Q: Which surface of the nucleotidyltransferase from Poribacteria bacterium does this antibody Fv cover?

The target is: MKLADIQKTLAESKDEIRREYKAEIQGIFGSYARGDFHADSDLDLLADFGESASLFDLVGLEEFLEAQFGCKVDVVSRRALRKEVRDAVAKEMVRL

The starting design is: VH: DVQLVEPGAELVQPGASVKMSCKASGYDISDYPMNWEKQRPGKGLEWIGNINEIFDYTNYDDKFKSKATLTIDTSSNTAYMQLSSLTSEDSAVYYCTRSYPLLPAYWGQGTSVTVSS VL: DIVMTQSQKFMSTSVGDRVSITCKASQNRRLRVAWYQQKPGQSPKALIYLVSDRLTGVPDRFTGSGSGTDFTLTISNVQSEDLADYFCLQYTTHPYTFGGGTKLEIK

The predicted pose of the binder on its target:
């Protein structure tokens, strides 16, 4: 699974993601961004959620993307990132 | 410009297998999921499963898991479905459909399979 | 599995009328619902996705609505070319499941 294919799929789904899940995907991080992923690796995504978003929106978005990619997807809200990991995420993240 | 071309008809014997094709044009078949559907009069449409080459997955409805096998040949831009151990209940029209992003949005013309007695 | 039920198998109407075709889901959850039109001798065509969104080129007389378990395709100002079978689909979870269909006839 190539990073460019993930980026293309996310770009094509951007309007649905914003409208249905109140979210905007900011980038890919973790093993997929580093290129050291394997078959069981989660796809780690950083997203911004609108102020009206709930946990149902996050879970729904993960479910939608898992159906698209056929692997486990972990969506992390930018607002929920702890300060001590923000620099590491920003350094390795592939922006959309 | 997206087209999915399927053979029009297949006449097959009970107990045999059939492998039907779905040739894609206007896009790379690897890039989007391909679904397959069965349509019998009075039974409506049934989703059989889907396959995606780039993300390397195949899903089946449990009812079809031992009946159908889905594959893709990227060099010919063609998807295939094989049905095994055919019975009269397999007589139907079979469609291939391309998802976008998850909706079965583009439909082939269908292959009519008739299992003779 | 999520069962999609179209209780009306047959409906008859006249040009210019408004008709509503219903589809009921067996589970009360957020669903991605689509509607398809199948004219005699043709493969299905998608009209509506995500409950209420029209695909490109679909006339605005076709309207999708609904939430929870109850979903509706409404055709206003029915035209003679609307003679077809209409199917709902949920494509939220595997297996994807279709409604049994509603045949619309035009007098």
């Amino acid at each position: 699974m190539k990073l460019a294919d993930i980026q293309k799929t996310l770009a094509e789904s951007k309007d649905e993601i914003r409208r249905e899940y109140k979210a905007e995907i900011q980038g890919i991080f973790g093993s997929y961004a580093r290129g050291d992923f394997h078959a069981d690796s989660d796809l780690d995504l950083l997203a911004d959620f609108g102020e009206s978003a709930s946990l149902f929106d996050l879970v729904g978005l993960e479910e939608f993307l898992e159906a698209q990619f056929g692997c486990k997807v972990d969506v992390v809200s930018r607002r929920a990132l702890r300060k001590e990991v923000r620099d590491a995420v920003a350094k390795e993240m592939v922006r959309l | 410009d997206v087209q999915l071309v399927e053979p029009g008809a297949e006449l097959v014997q009970p107990g045999a297998s059939v492998k039907m094709s779905c040739k894609a044009s206007g896009y790379d078949i690897s890039d989007y999921p391909m679904n397959w559907e069965k349509q019998r009069p009075g039974k409506g449409l049934e989703w059989i499963g889907n396959i995606n080459e780039i993300f390397d997955y195949t899903n089946y409805d449990d009812k079809f898991k031992s009946k159908a096998t889905l594959t893709i040949d990227t060099s010919s831009n063609t998807a295939y479905m094989q049905l095994s151990s055919l019975t009269s209940e397999d007589s139907a029209v079979y469609y291939c459909t391309r998802s976008y992003p998850l909706l079965p949005a583009y439909w082939g013309q269908g292959t009519s399979v008739t299992v003779s007695s | 599995d999520i069962v999609m039920t179209q209780s009306q198998k047959f409906m008859s109407t006249s040009v210019g009328d408004r008709v509503s075709i219903t589809c009921k889901a067996s589970q009360n959850r957020r669903l991605r619902v689509a509607w398809y039109q199948q004219k005699p001798g043709q493969s299905p065509k998608a009209l509506i996705y995500l409950v209420s969104d029209r695909l490109t080129g679909v006339p605005d007389r076709f309207t999708g609505s609904g939430s929870g378990t109850d979903f509706t395709l409404t055709i206003s100002n029915v035209q003679s070319e609307d003679l077809a079978d209409y199917f709902c689909l949920q494509y939220t979870t595997h297996p994807y499941t279709f409604g049994g269909g509603t045949k619309l006839e035009i007098k």

A: A mostly helical face, where the target's aromatic Tyr21, Phe64 and Phe69 lie among many acidic side chains. All structures and outcomes here are model predictions, untested by experiment. Binder residues carry a VH or VL label, and numbering is sequential along each chain. Each step edits the incumbent, the best design so far.

Q: What comes of VH Y32F in CDR-H1 with VL R30K in CDR-L1?

A: The pair is inferior by the score. Without its hydroxyl, VH Phe32 loses the hydrogen bond and packing with target Glu12. VL Lys30 forms a salt bridge with target Glu20, but gives up arginine's backbone hydrogen bond there and its bridge to Asp57. Either edit could be responsible.

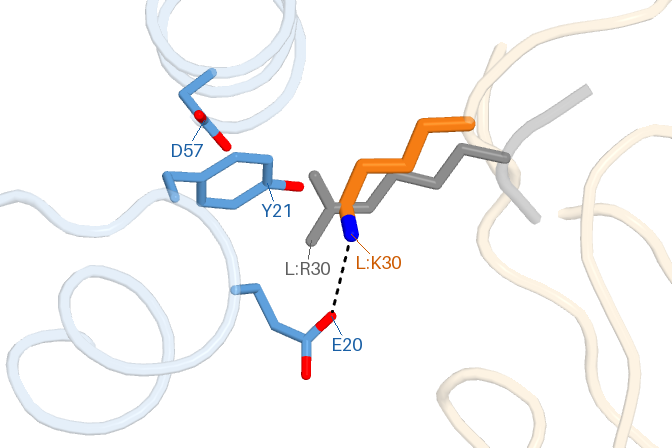
VL R30K is shown with the old side chain gray, the new one orange, and target Glu20, Tyr21 and Asp57 blue. Here and below, any dashes link polar atoms that lie close in one sampled model; the text counts only contacts that most of the models share.

Q: And VH P101K in CDR-H3 with VL L50N in CDR-L2?

A: By the score, this is also inferior. VH Pro101 rests against target Phe64, whereas lysine only grazes Glu16. VL Asn50 trades packing against target Glu16 and Glu20 for a hydrogen bond to Glu20. Elsewhere, VH Asp31 loses its salt bridge to target Lys8, and VH Tyr32 its hydrogen bond.

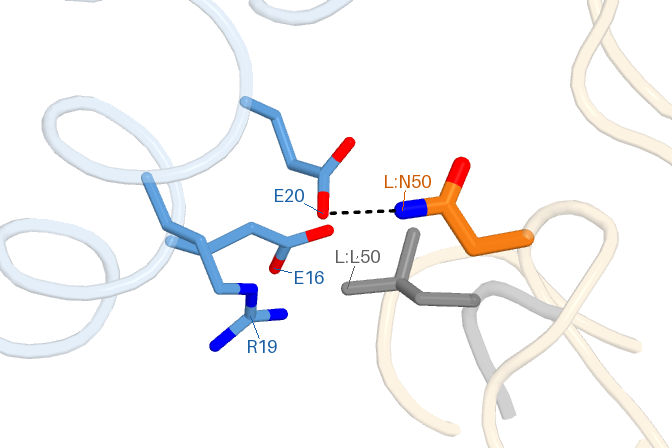
VL L50N appears beside target Glu16, Arg19 and Glu20.

Q: What about VH F55I in CDR-H2 with VL R30H?

A: It is far inferior by the score, and the binder cannot be placed reliably, so its new contacts are unknown. VH Phe55 spans target Met1, Asp5, Ile6, Thr9 and Phe69, a patch isoleucine may underfill. Histidine, mostly neutral, is probably a poor partner for target Asp57.

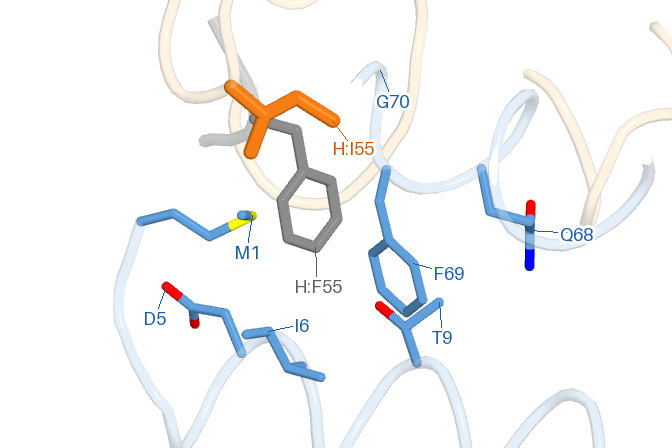
VH F55I is overlaid on the earlier pose, by target Met1, Ile6 and Phe69.

Q: How do VL R32Y in CDR-L1 and VL D53S in CDR-L2 fare?

A: They are far inferior, leaving the complex uncertain. In the incumbent, VL Arg32 hydrogen-bonds to target Tyr21 and VL Asp53 pairs with target Arg19. Serine cannot supply that charge, and tyrosine may not match arginine's geometry.

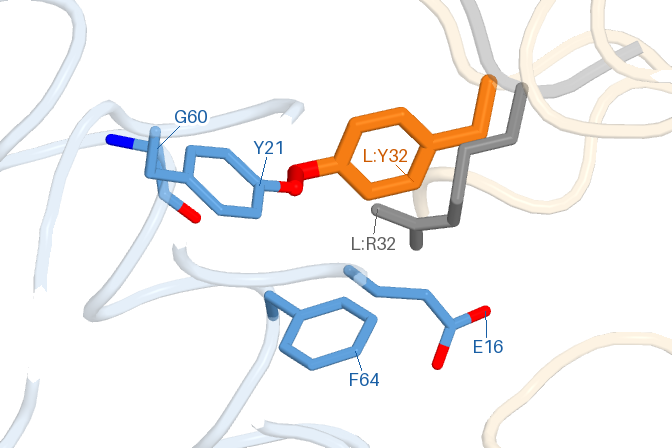
VL R32Y is drawn with target Glu16, Tyr21 and Phe64.

Q: And VH F55M with VL T92E in CDR-L3?

A: This step is far inferior by the score, with no dependable placement. Flexible methionine may cover the patch around target Phe69 less well than a flat ring. VL Thr92 has no stable contact to lose, so the added charge's role is unclear.

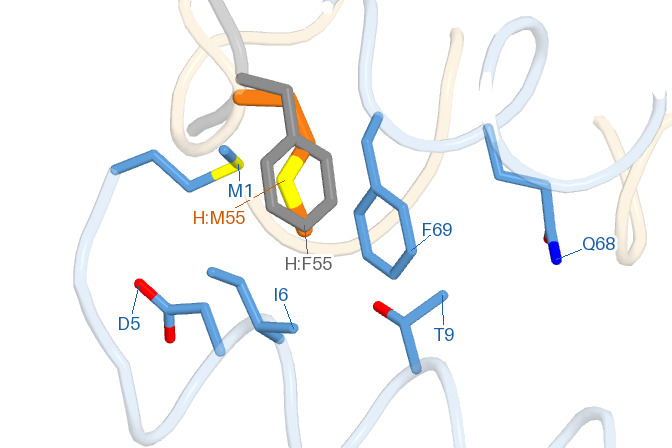
VH F55M appears with target Met1, Ile6 and Phe69.

Q: What happens with VH Y32E and VH F55L?

A: The result is far inferior, and its geometry is unresolved. Glutamate would put a negative charge by target Glu12, where tyrosine offers a hydrogen bond. Leucine stays hydrophobic but lacks phenylalanine's broad face. Both could hurt.

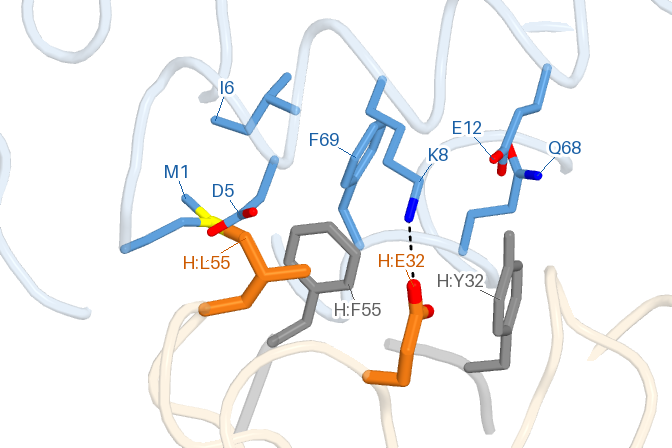
VH F55L and Y32E are shown with target Ile6, Glu12 and Phe69.

Q: What of VH Y57M in CDR-H2 with VL L50I?

A: The score marks it far inferior, and no trustworthy arrangement emerges. VH Tyr57 lies against target Phe69 and Gly70 and hydrogen-bonds to the Ala67 backbone; methionine has neither ring nor hydroxyl. Isoleucine branches earlier than leucine and may fit differently against target Glu16 and Glu20.

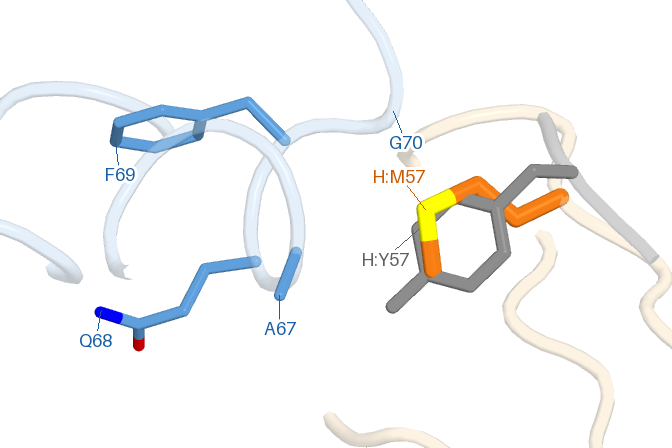
VH Y57M is drawn with target Ala67, Phe69 and Gly70.

Q: And the aromatic exchanges VH F55Y and VH Y57W?

A: These are far inferior by the score. With the binder's position in doubt, crowding is only a guess: both side chains grow beside target Phe69. Aromatic character alone seems insufficient.

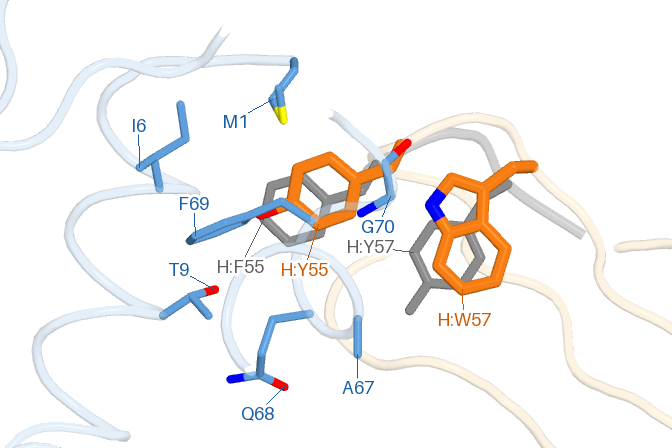
VH F55Y and Y57W are superimposed on the earlier pose, near target Ile6, Ala67 and Phe69.

Q: How about VH L102R in CDR-H3 with VL R30N?

A: That variant is far inferior and has no settled orientation. VH Leu102 nestles against target Phe64, Ala67 and Gln68, a largely nonpolar spot that probably suits a charge poorly. Short, neutral asparagine cannot keep the salt bridge to target Asp57.

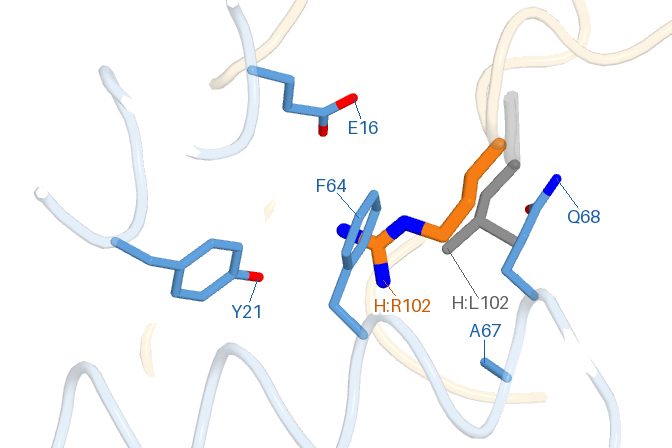
VH L102R appears with target Phe64, Ala67 and Gln68.

Q: What do VH Y57R and VH P101L give?

A: A far inferior design by the score, with no reliable contacts to read. Arginine removes the ring lying against target Phe69. Leucine replaces the proline touching target Phe64, and may also alter the loop's shape.

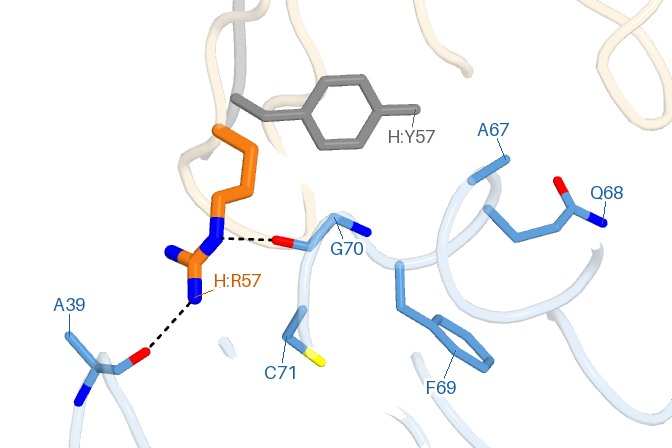
VH Y57R is shown with target Ala67, Phe69 and Gly70.

Q: And VH L102R paired with VL D53G?

A: It is far inferior, again without a credible placement. Glycine removes the salt bridge to target Arg19. VH Arg102 now features in two poor variants, which casts suspicion on it without isolating it.

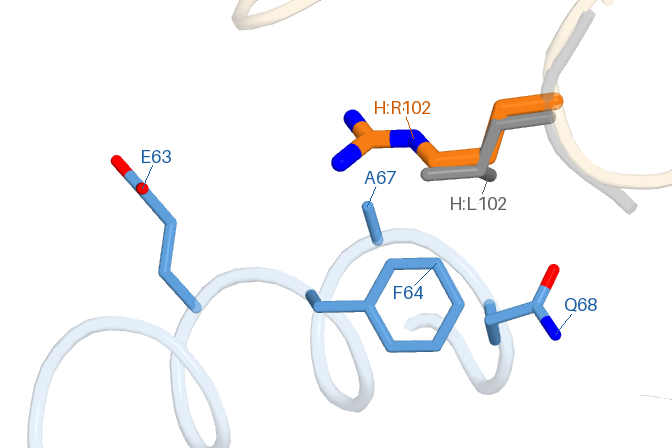
VH L102R is laid onto the earlier pose, beside target Glu63, Phe64 and Gln68.

Q: What about VH I54P in CDR-H2 with VH Y100E in CDR-H3?

A: By the score they are far inferior, and the complex is ill-defined. VH Ile54 leans on target Asp5, and proline could distort the loop carrying VH Phe55. VH Tyr100 has no persistent contact, but glutamate might be repelled by this acidic surface.

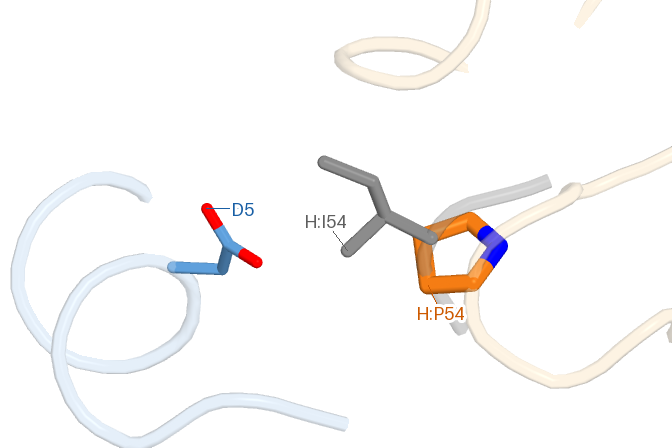
VH I54P is overlaid on the earlier pose, next to target Asp5.

Q: How does VH L102T do with VL R30L?

A: The combination is far inferior, its placement uncertain. Threonine offers less nonpolar surface to target Phe64, and leucine cannot reproduce arginine's polar links to target Glu20 and Asp57. Either loss may matter.

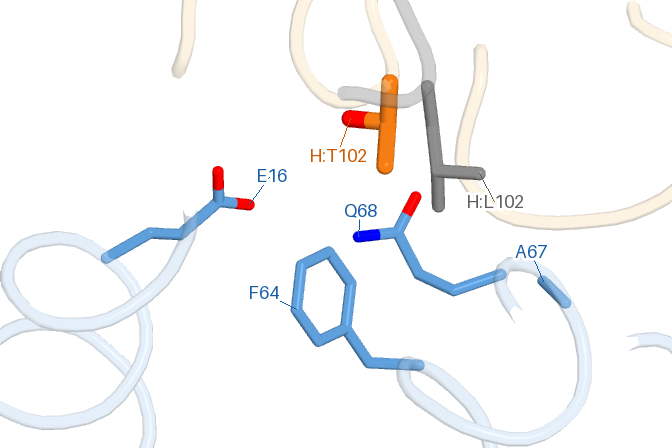
VH L102T is set onto the earlier pose, with target Phe64, Ala67 and Gln68.

Q: And VH N52R with VH I54P, both in CDR-H2?

A: They are far inferior by the score, so the starting design remains the incumbent. No dependable structure shows why. VH Asn52 has no lasting contact to lose, and proline may again disturb the loop, but the two effects cannot be separated.

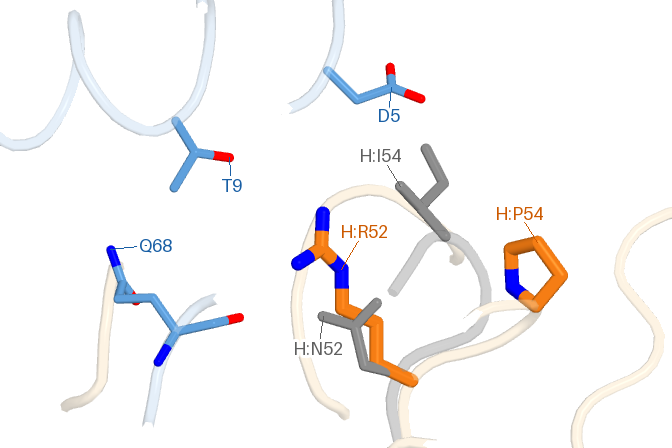
VH N52R and I54P are superimposed on the earlier pose, near target Asp5, Thr9 and Gln68.

Q: What follows from VH S99G and VH P101N in CDR-H3?

A: This step is superior by the score, and both edits enter the incumbent. VH Asn101 keeps proline's contact with target Phe64, sits against Ser13, and hydrogen-bonds to Ser13 and Gln68. A compact amide seems to suit this partly polar spot, where lysine makes little contact. VH Tyr100 also settles against target Glu12. VH position 99 has no stable contact before or after, though glycine might help the loop adjust.

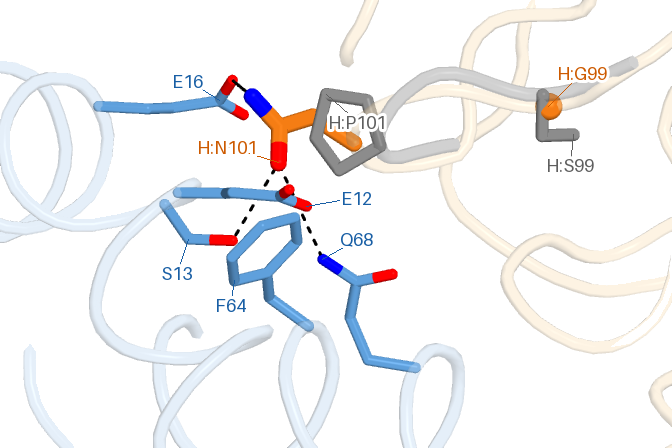
VH P101N and S99G appear with target Ser13, Phe64 and Gln68.

Q: And VH N52R with VH Y57F?

A: The pair is superior and is carried forward. Where VH Asn52 only brushes target Gln68, the longer arginine hydrogen-bonds to both its backbone and side chain. VH Phe57 loses the bond to target Ala67 but lies against Gln68, Phe69 and Gly70, suggesting the ring matters more than the hydroxyl. VH Asn101 gains packing with target Glu16. On the other side, VH Tyr100 loses its packing, and VL Asp53 comes near the like-charged target Glu20.

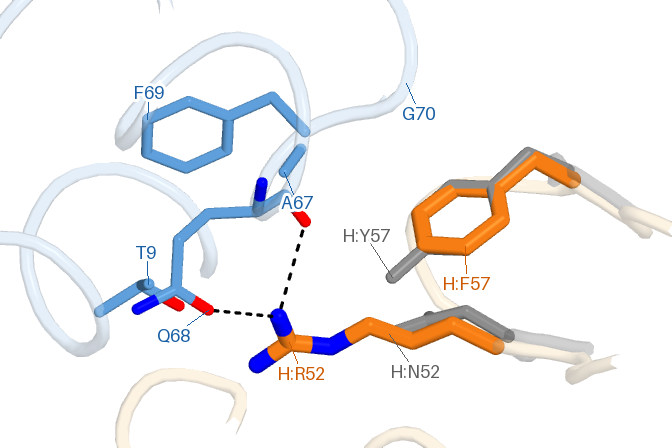
VH Y57F and N52R are drawn with target Gln68, Phe69 and Gly70.

Q: What about VH Y32W with VH Y100F?

A: It is inferior by the score, so the incumbent stands. VH Trp32 still rests against target Glu12 but loses the hydrogen bond, and VH Phe100 drops a faint contact with the same residue. As with Y32F, the missing hydroxyl is a plausible cause.

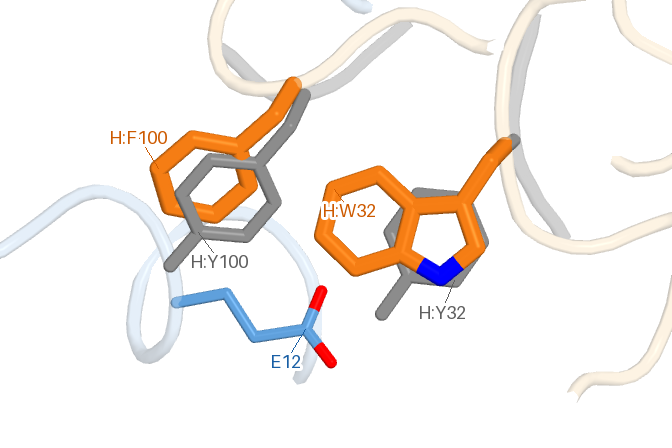
VH Y32W and Y100F are shown with target Glu12.

Q: And VH P33I in CDR-H1 with VH E53K in CDR-H2?

A: By the score this is superior, and it becomes the incumbent. The contacts explain little: neither old residue steadily touches the target, nor does VH Lys53, and VH Ile33 merely skims target Ala67 and Gln68. VL Arg30 does gain a salt bridge to target Glu20. Swapping an acid for a base may suit the acidic surface at a distance.

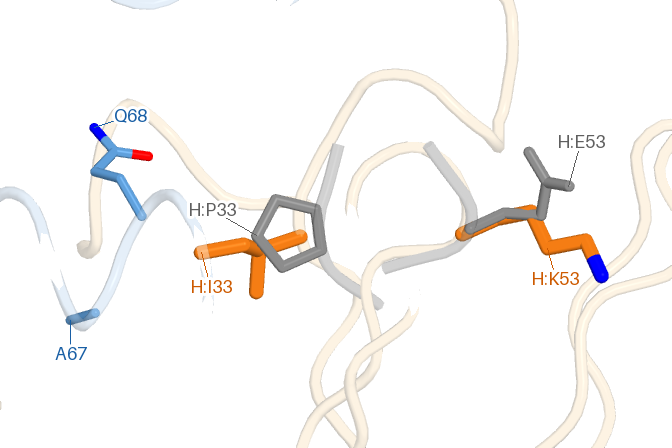
VH P33I and E53K appear with target Ala67 and Gln68.

Q: Which design is best overall?

A: That incumbent, carrying VH P33I, N52R, E53K, Y57F, S99G and P101N. It is far superior to the start by the score, and its interface is confidently predicted.

Its sequence is: VH: DVQLVEPGAELVQPGASVKMSCKASGYDISDYIMNWEKQRPGKGLEWIGNIRKIFDFTNYDDKFKSKATLTIDTSSNTAYMQLSSLTSEDSAVYYCTRGYNLLPAYWGQGTSVTVSS VL: DIVMTQSQKFMSTSVGDRVSITCKASQNRRLRVAWYQQKPGQSPKALIYLVSDRLTGVPDRFTGSGSGTDFTLTISNVQSEDLADYFCLQYTTHPYTFGGGTKLEIK

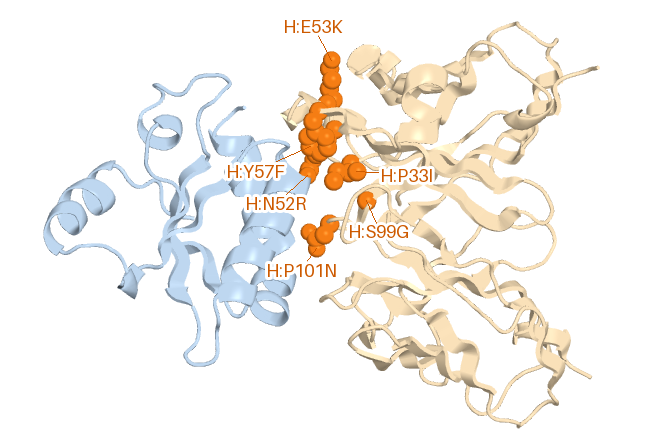
The whole final complex shows the target pale blue, the binder pale orange, and side chains that differ from the start as orange spheres.

Q: What does this target want from a binder?

A: The predictions favor nonpolar packing surrounded by polar links. VH Phe55 and a six-membered aromatic ring at VH 57 cover the area around target Phe69, while VH Leu102 meets target Phe64. VH Asn101 hydrogen-bonds to target Ser13, Glu16 and Gln68, and VH Arg52 also reaches Gln68.

Around these, they favor the hydroxyl of VH Tyr32 for target Glu12, aliphatic VH Ile54 and VL Leu50, and complementary charges. VH Asp31 and VL Asp53 face target Lys8 and Arg19, VL Arg29 faces target Glu63, and VL Arg30 faces target Glu20 and Asp57, with VL Arg32 bonding to target Tyr21.

They disfavor variants that replace VH Phe55, Tyr32 or Leu102, strip VL Arg30 or Asp53, or put proline at VH 54. Because every step pairs two edits, each single-position preference remains an inference.